Scientist: The target is a carboxymuconolactone decarboxylase family protein from Hyphomicrobiales, possibly a single domain of it. The binder is a nanobody, and numbering is sequential along each chain.

Target: MDLERFDKGMDTRKSVLSTEHVENTFRNVNDFTRPLQDMITEICWGQAWADPALDRPRRSILTLGILATLGRFAEFETHLRAGVRNGLTKAELQAMLTHIAVYCGMPIAVECARSMQKVLDAEPM

Starting nanobody: QVQLQESGGGLVQPGGSLRLSCAASGRTDNIRFMGWFRQAPGKGREFVASIRVLLESTDYTDSVKGRFTISRDNAKNTMYLQMNNLKPEDTATYYCARLDGGGDYYDEEAYDHWGQGTQVTVSS

This is the structural model for those sequences.
Amino acid sequence: MDLERFDKGMDTRKSVLSTEHVENTFRNVNDFTRPLQDMITEICWGQAWADPALDRPRRSILTLGILATLGRFAEFETHLRAGVRNGLTKAELQAMLTHIAVYCGMPIAVECARSMQKVLDAEPM
Amino acid sequence: QVQLQESGGGLVQPGGSLRLSCAASGRTDNIRFMGWFRQAPGKGREFVASIRVLLESTDYTDSVKGRFTISRDNAKNTMYLQMNNLKPEDTATYYCARLDGGGDYYDEEAYDHWGQGTQVTVSS
């Protein structure tokens, strides 16, 4: 494990998903799942997400498109909350639904729209 | 062309209130965050408050929490900073800014457009 990349990955992960979300994830980690979580932190967050070549809003849009295509709607909702937290606009969310409908089909786009409406109906604080 | 114009600054006694306004012109559907920064004489510019345009979540620097309230009127493309219980240490030039890109809202270098500033002076 590269400790510098892991430390950067932890900072990036908390910045994108929130400190509370990450702390909750690690409260549920055990000795069976820890090696995977360490790899996620080092590689996913410390290498991929930490790369400024694709900034966080654009990387969120890409990630949401991938998760929609895979039908991973629990993870889609997690990354949708993160993307909104990091400043995704209503226009971007609407454009993503159209793009997903064109490339993935209307049933997937409708499910993504339900997730978006759920997140947008949450009361801001 | 995107333009930001602050107004509402002035001279006020300690404990007083001011409401700053930031009128935005140009394209607004791409704004991710709007924010207020301030610069006291001889000091760097510091983060004061931000509002996320979608769902209007707010954040504040610790020294103004409970005293300052940021808000936005989408119909008028105007952001406000209500400043209550003002203290001499709040004396500064206040700048509004908008973040259209991918940086962090507390980082002044992430902001793409800035107003010219309005002076707030709290005399003791």
């Amino acid at each position: 494990m590269d400790l510098e990349r892991f430390d950067k990955g932890m900072d990036t992960r908390k910045s994108v998903l929130s400190t509370e979300h990450v702390e909750n994830t690690f409260r549920n980690v055990n000795d069976f799942t820890r090696p995977l979580q360490d790899m996620i932190t080092e590689i996913c967050w410390g290498q991929a997400w930490a790369d400024p070549a694709l900034d966080r809003p654009r990387r969120s849009i890409l990630t949401l498109g991938i998760l929609a295509t895979l039908g991973r709607f629990a993870e889609f909702e997690t990354h949708l909350r993160a993307g909104v937290r990091n400043g995704l606009t209503k226009a971007e969310l609407q454009a993503m639904l159209t793009h997903i409908a064109v490339y993935c089909g209307m049933p997937i786009a409708v499910e993504c729209a339900r997730s978006m409406q759920k997140v947008l109906d949450a009361e801001p604080m | 062309q995107v333009q930001l114009q602050e107004s509402g600054g002035g001279l006020v006694q300690p404990g007083g209130s001011l409401r700053l306004s930031c009128a935005a012109s140009g394209r607004t559907d791409n704004i991710r965050f709007m924010g207020w920064f301030r610069q006291a004489p001889g000091k760097g510019r510091e983060f004061v408050a931000s509002i996320r345009v979608l769902l209007e979540s707010t954040d504040y620097t610790d020294s103004v929490k409970g005293r300052f309230t940021i808000s936005r009127d989408n119909a008028k493309n105007t952001m406000y900073l209500q400043m209550n219980n003002l203290k001499p240490e709040d004396t500064a030039t206040y700048y509004c800014a908008r973040l259209d890109g991918g940086g962090d809202y507390y980082d002044e270098e992430a902001y793409d457009h800035w107003g010219q500033g309005t002076q707030v002076t709290v005399s003791s």

Where do they meet?

Colleague: At a patch of helices and loops on the target. In the nanobody's CDR1, Arg32 forms a salt bridge with target Glu92, and Phe33 rests against target Asn86 and Gly87. CDR2 contributes Arg52, Leu54 and Leu55, while Asp104 in CDR3 pairs with target Arg56. All structures and effects on binding here are computed predictions, not laboratory measurements.

Scientist: What happens with Ile31→Val + Arg52→Asn + Gly102→Pro, one mutation in each CDR?

Colleague: This variant is superior by the score and becomes the best design so far. Arg52 lay against target Val84 and Arg85, whereas the shorter Asn52 hydrogen-bonds to their backbone, and binder Leu55 now settles against both. Pro102 meets target Asp55, which glycine only grazed, and position 31 still just brushes target Thr89. A closer CDR2 fit may help, but the three mutations cannot be credited separately.

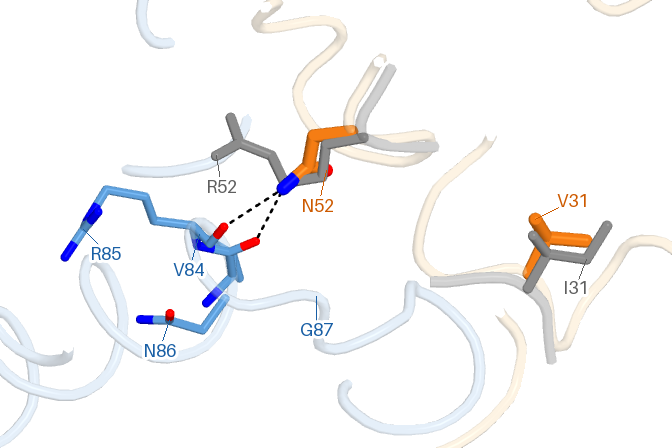
Arg52→Asn and Ile31→Val, with old side chains gray, new ones orange, and target Val84, Arg85, Asn86 and Gly87 blue. Dashes in these pictures mark polar contacts in a single prediction; the discussion ignores those that don't recur across predictions.

Scientist: Building on that, what about Leu55→Met in CDR2?

Colleague: It is far inferior by the score, so leucine stays. Leu55 sits against target Val84 and Arg85, and with methionine the nanobody has no reliable predicted placement. Both are hydrophobic, so leucine's branched shape may be what matters.

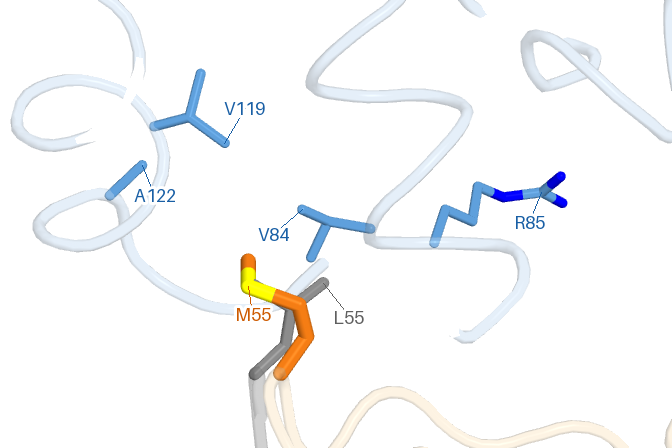
Leu55→Met with target Val84, Arg85, Val119 and Ala122.

Scientist: And Phe33→Arg + Ser57→Asp?

Colleague: By the score, the pair is far inferior and is dropped. Phe33 covers target Asn86 and Gly87, while Ser57 in CDR2 hardly reaches target Met125. The variant's pose is uncertain. Trading an aromatic face for a flexible, charged chain could spoil the packing, though the aspartate may contribute too.

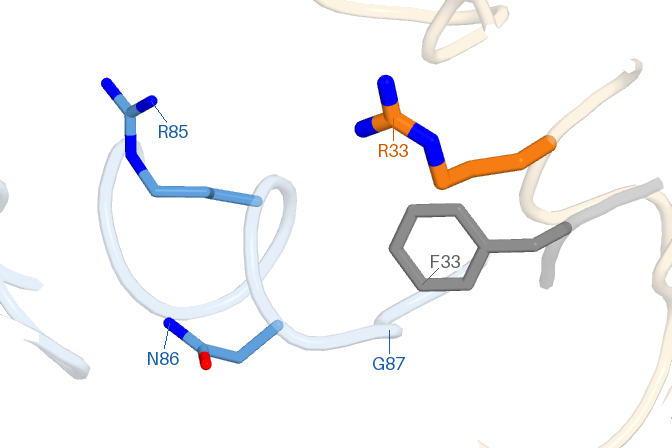
Phe33→Arg with target Arg85, Asn86 and Gly87.

Scientist: How does Leu54→Met in CDR2 fare?

Colleague: It is far inferior by the score and is not kept. Leu54 nestles among target Val84, Lys90 and Leu120, and methionine leaves no dependable model of the complex. That suggests a spot that selects for shape as well as hydrophobicity.

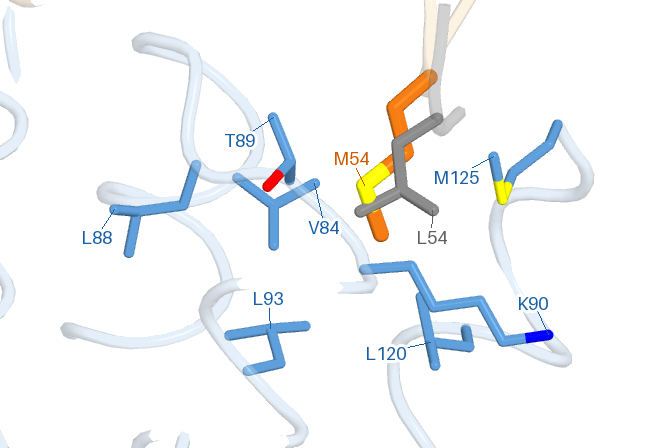
Leu54→Met with target residues including Val84, Lys90 and Leu120.

Scientist: What does Arg32→Lys do in CDR1?

Colleague: The result is far inferior by the score, so arginine remains. Besides pairing with target Glu92, Arg32 lies along target Pro57 and Gly87 and hydrogen-bonds to the Gly87 backbone. The lysine variant cannot be placed with confidence. It keeps the charge but lacks the flat guanidinium group, which probably lets arginine serve several partners at once.

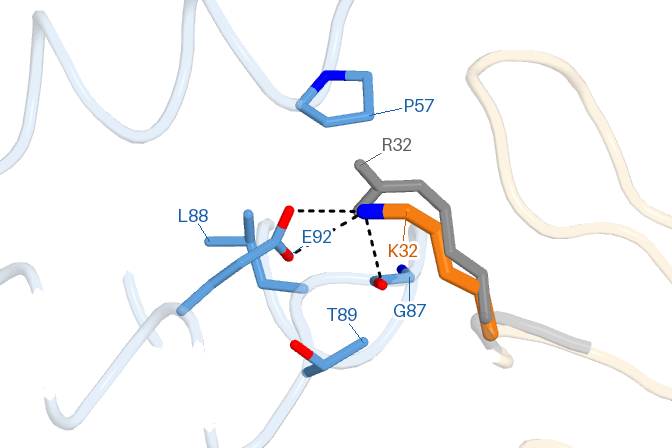
Arg32→Lys with target residues including Pro57, Gly87 and Glu92.

Scientist: And Arg32→Leu + Leu55→Val?

Colleague: Far inferior by the score, this variant is set aside. No trustworthy pose emerges. Leucine cannot reproduce Arg32's salt bridge or side-chain hydrogen bonding, and valine has less reach toward target Val84 and Arg85. Either loss could be responsible.

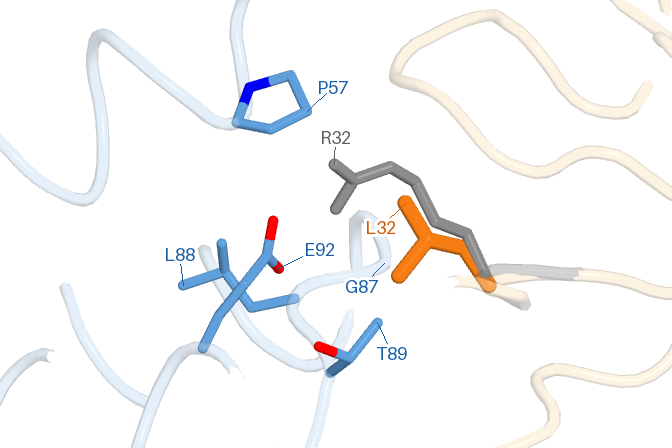
Arg32→Leu laid onto the earlier design's pose, with target residues including Pro57, Gly87 and Glu92.

Scientist: What about Asp29→Thr + Asn30→Thr + Ser57→Ile?

Colleague: Together they are far inferior by the score, and the design stays unchanged. The original residues only skim the target: Asp29 at Thr89 and Ala91, Asn30 at Thr89, and Ser57 at Met125. Such light contacts do not explain why the variant lacks a reliable pose.

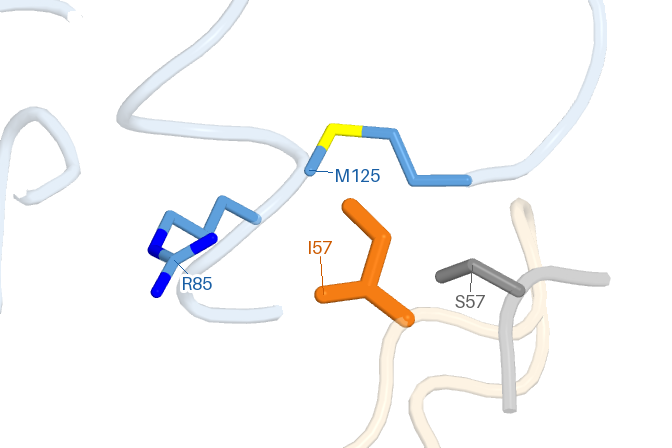
Ser57→Ile with target Arg85 and Met125.

Scientist: How about Asn30→Thr + Tyr106→Lys?

Colleague: That is superior by the score, and both carry forward. Thr30 in CDR1 grazes target Thr89 as asparagine did, and position 106 in CDR3 has no lasting target contact before or after. Binder Pro102 gains packing against target Pro57, so the benefit may be indirect. Thr30 is evidently tolerated here, which casts suspicion on the other two mutations in the previous variant.

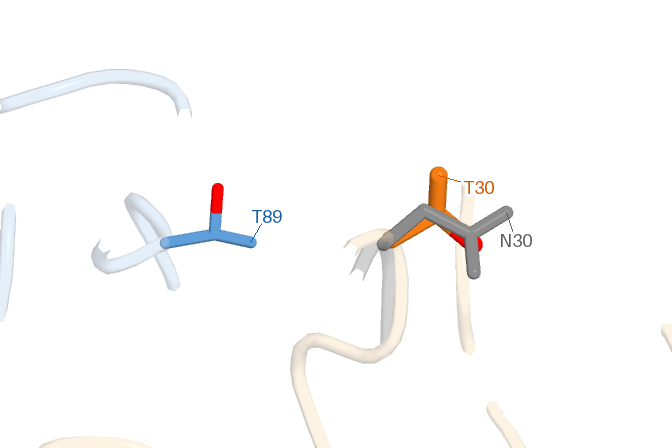
Asn30→Thr with target Thr89.

Scientist: What comes of Asp100→Glu in CDR3?

Colleague: The variant is superior by the score and becomes the best design so far. Neither acidic side chain steadily touches the target. However, binder Asp29 now lies against target Lys90 and makes backbone-mediated hydrogen bonds with target Thr89 and Ala91. The extra methylene may shift how the loops settle, though the contacts do not show how.

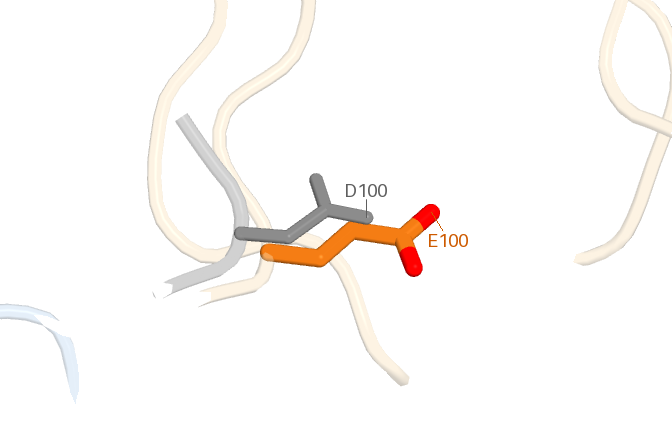
Asp100→Glu, with no target residue close enough to draw.

Scientist: And its neighbours, Leu99→Gln + Gly101→Arg?

Colleague: By the score these are superior, and both are kept. Neither position holds onto the target before or after, but binder Asp29 adds a hydrogen bond between its backbone and that of target Lys90. Again, changes in CDR3 seem to help CDR1 seat itself.

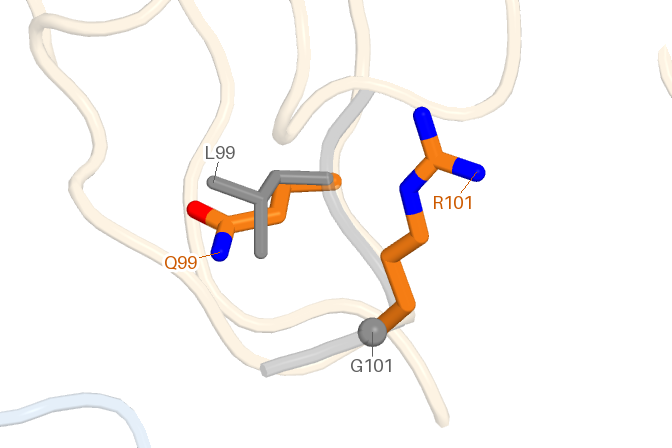
Leu99→Gln and Gly101→Arg, with no target residue close enough to draw.

Scientist: What happens with Asp29→Val + Leu54→Phe + Pro102→Ser?

Colleague: This combination is far inferior by the score and is discarded. Val29 loses Asp29's hold on target Thr89, Lys90 and Ala91. Ser102 only brushes target Asp55 and Pro57, where proline packed, and binder Arg32 loses its packing against target Thr89. Phe54 keeps leucine's partners, so the losses at 29 and 102 look the likelier causes, although the larger ring is not cleared.

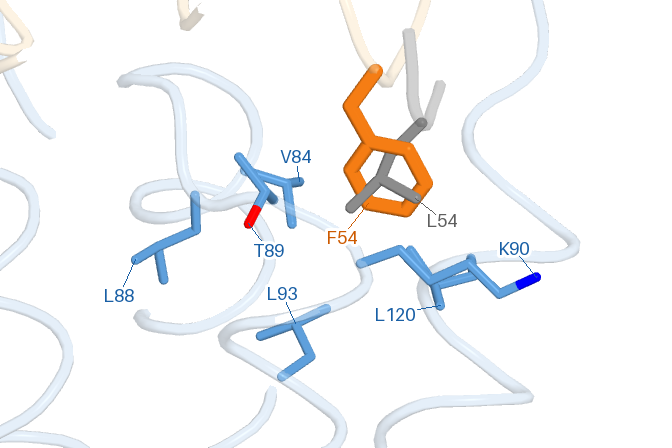
Leu54→Phe with target residues including Val84, Thr89, Lys90 and Leu120.

Scientist: And Asp29→Asn + Asn52→Asp + Leu55→Pro?

Colleague: Far inferior by the score, so none is adopted. The predicted placement is unreliable. Aspartate at 52 lacks the amide that can donate hydrogen bonds to the backbone of target Val84 and Arg85. Proline replaces the leucine lying against those residues and constrains CDR2. Both are plausible causes, and Asn29's share is unknown.

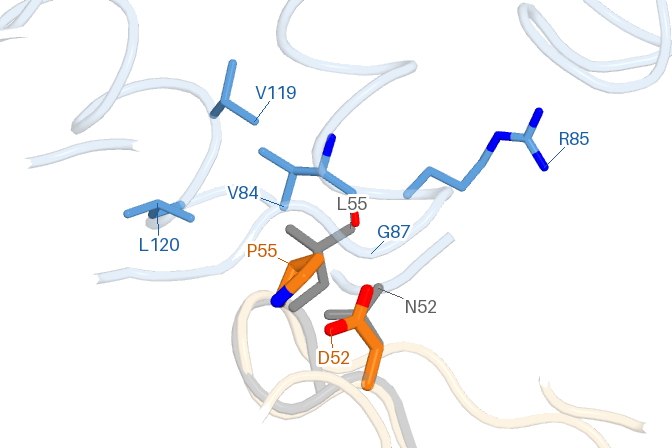
Leu55→Pro and Asn52→Asp laid onto the earlier design's pose, with target residues including Val84 and Arg85.

Scientist: How does Leu54→Glu + Glu56→Gln compare?

Colleague: It is far inferior by the score to the best design so far, which stands. Leu54 contacts target Val84, Thr89, Lys90 and Leu120, whereas Glu56 scarcely meets target Pro124. The variant yields no convincing pose, perhaps because burying a carboxylate beside hydrophobic side chains is costly.

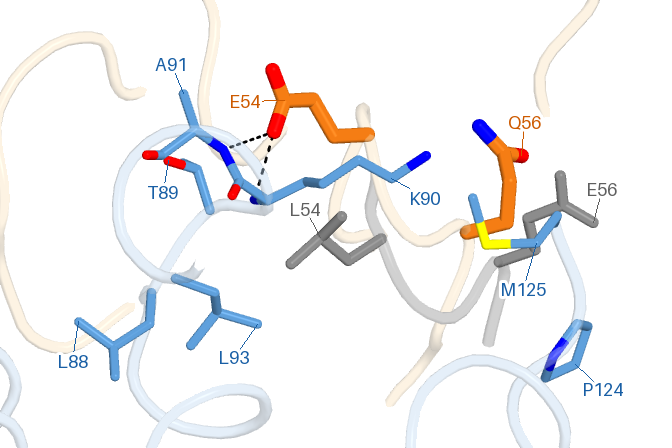
Leu54→Glu and Glu56→Gln with target residues including Thr89, Lys90 and Pro124.

Scientist: What about Val31→Ile + Asn52→Arg, restoring two starting residues?

Colleague: The reversal is far inferior by the score and is not kept. Position 31 grazes target Thr89 either way, but Arg52 trades the hydrogen bonds to target Val84 and Arg85 for packing. Binder Phe33 loses its packing against target Asn86, and binder Leu55 exchanges target Arg85 for Leu120. This points to Asn52 as important, without isolating it from Val31.

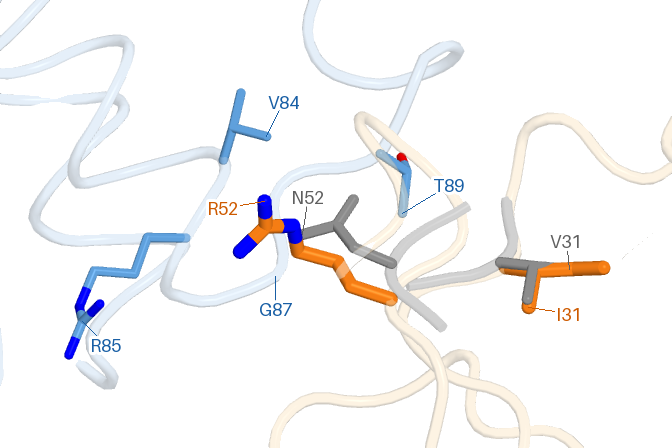
Asn52→Arg and Val31→Ile with target Val84, Arg85, Gly87 and Thr89.

Scientist: And Leu54→Gly + Leu55→Ile + Glu56→Tyr?

Colleague: By the score this variant is far inferior, and it is dropped. Its pose is unresolved. Glycine removes the side chain lying between target Val84 and Leu120, isoleucine moves the branch point beside target Arg85, and tyrosine adds bulk near target Pro124. Disturbed packing at the two leucine positions is a reasonable guess.

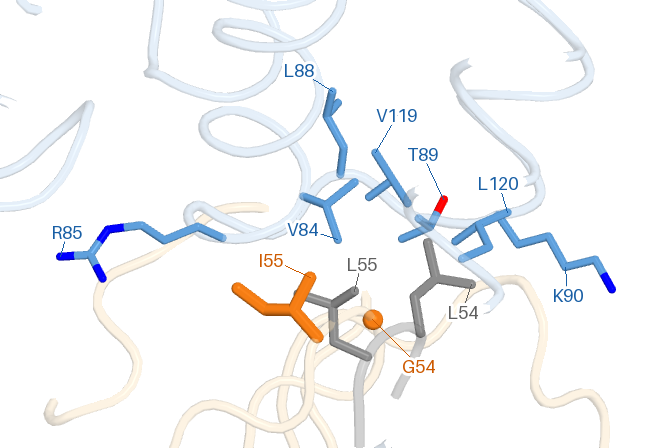
Leu55→Ile and Leu54→Gly with target residues including Val84, Arg85, Lys90 and Leu120.

Scientist: Which design is best overall?

Colleague: The one carrying Asn30→Thr + Ile31→Val + Arg52→Asn + Leu99→Gln + Asp100→Glu + Gly101→Arg + Gly102→Pro + Tyr106→Lys. It is far superior to the start by the score, and its interface is confidently predicted.

Final nanobody: QVQLQESGGGLVQPGGSLRLSCAASGRTDTVRFMGWFRQAPGKGREFVASINVLLESTDYTDSVKGRFTISRDNAKNTMYLQMNNLKPEDTATYYCARQERPGDYKDEEAYDHWGQGTQVTVSS

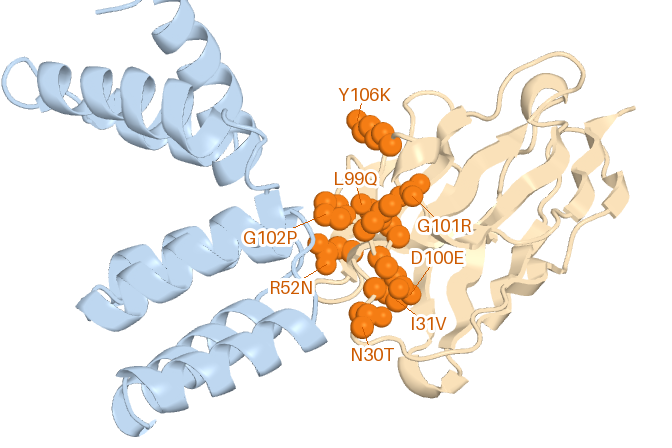
The final complex, with the target pale blue, the binder pale orange and side chains that differ from the start as orange spheres.

Scientist: So what does this target want from a binder?

Colleague: The predictions favor gripping the target from Val84 to Glu92, with several hydrogen bonds to its backbone. In CDR1, that means Asp29 alongside target Thr89 to Ala91, Arg32 linking target Gly87 and Glu92, and aromatic Phe33 over target Asn86. In CDR2, they favor a small, neutral hydrogen-bond donor at 52 and leucines at 54 and 55 around target Val84. In CDR3, Pro102 supplies packing against target Asp55 and Pro57, while Glu100 and the Gln99 and Arg101 pair appear to help indirectly.

The clearest things to avoid are lysine at 32 and methionine at 54 or 55, since each alone undoes the predicted fit. New charges at 33, 52 or 54 also look unfavorable, though they appear only alongside other mutations. At the core of this interface, the predictions favor particular shapes and hydrogen-bonding groups over a mere match in charge or hydrophobicity.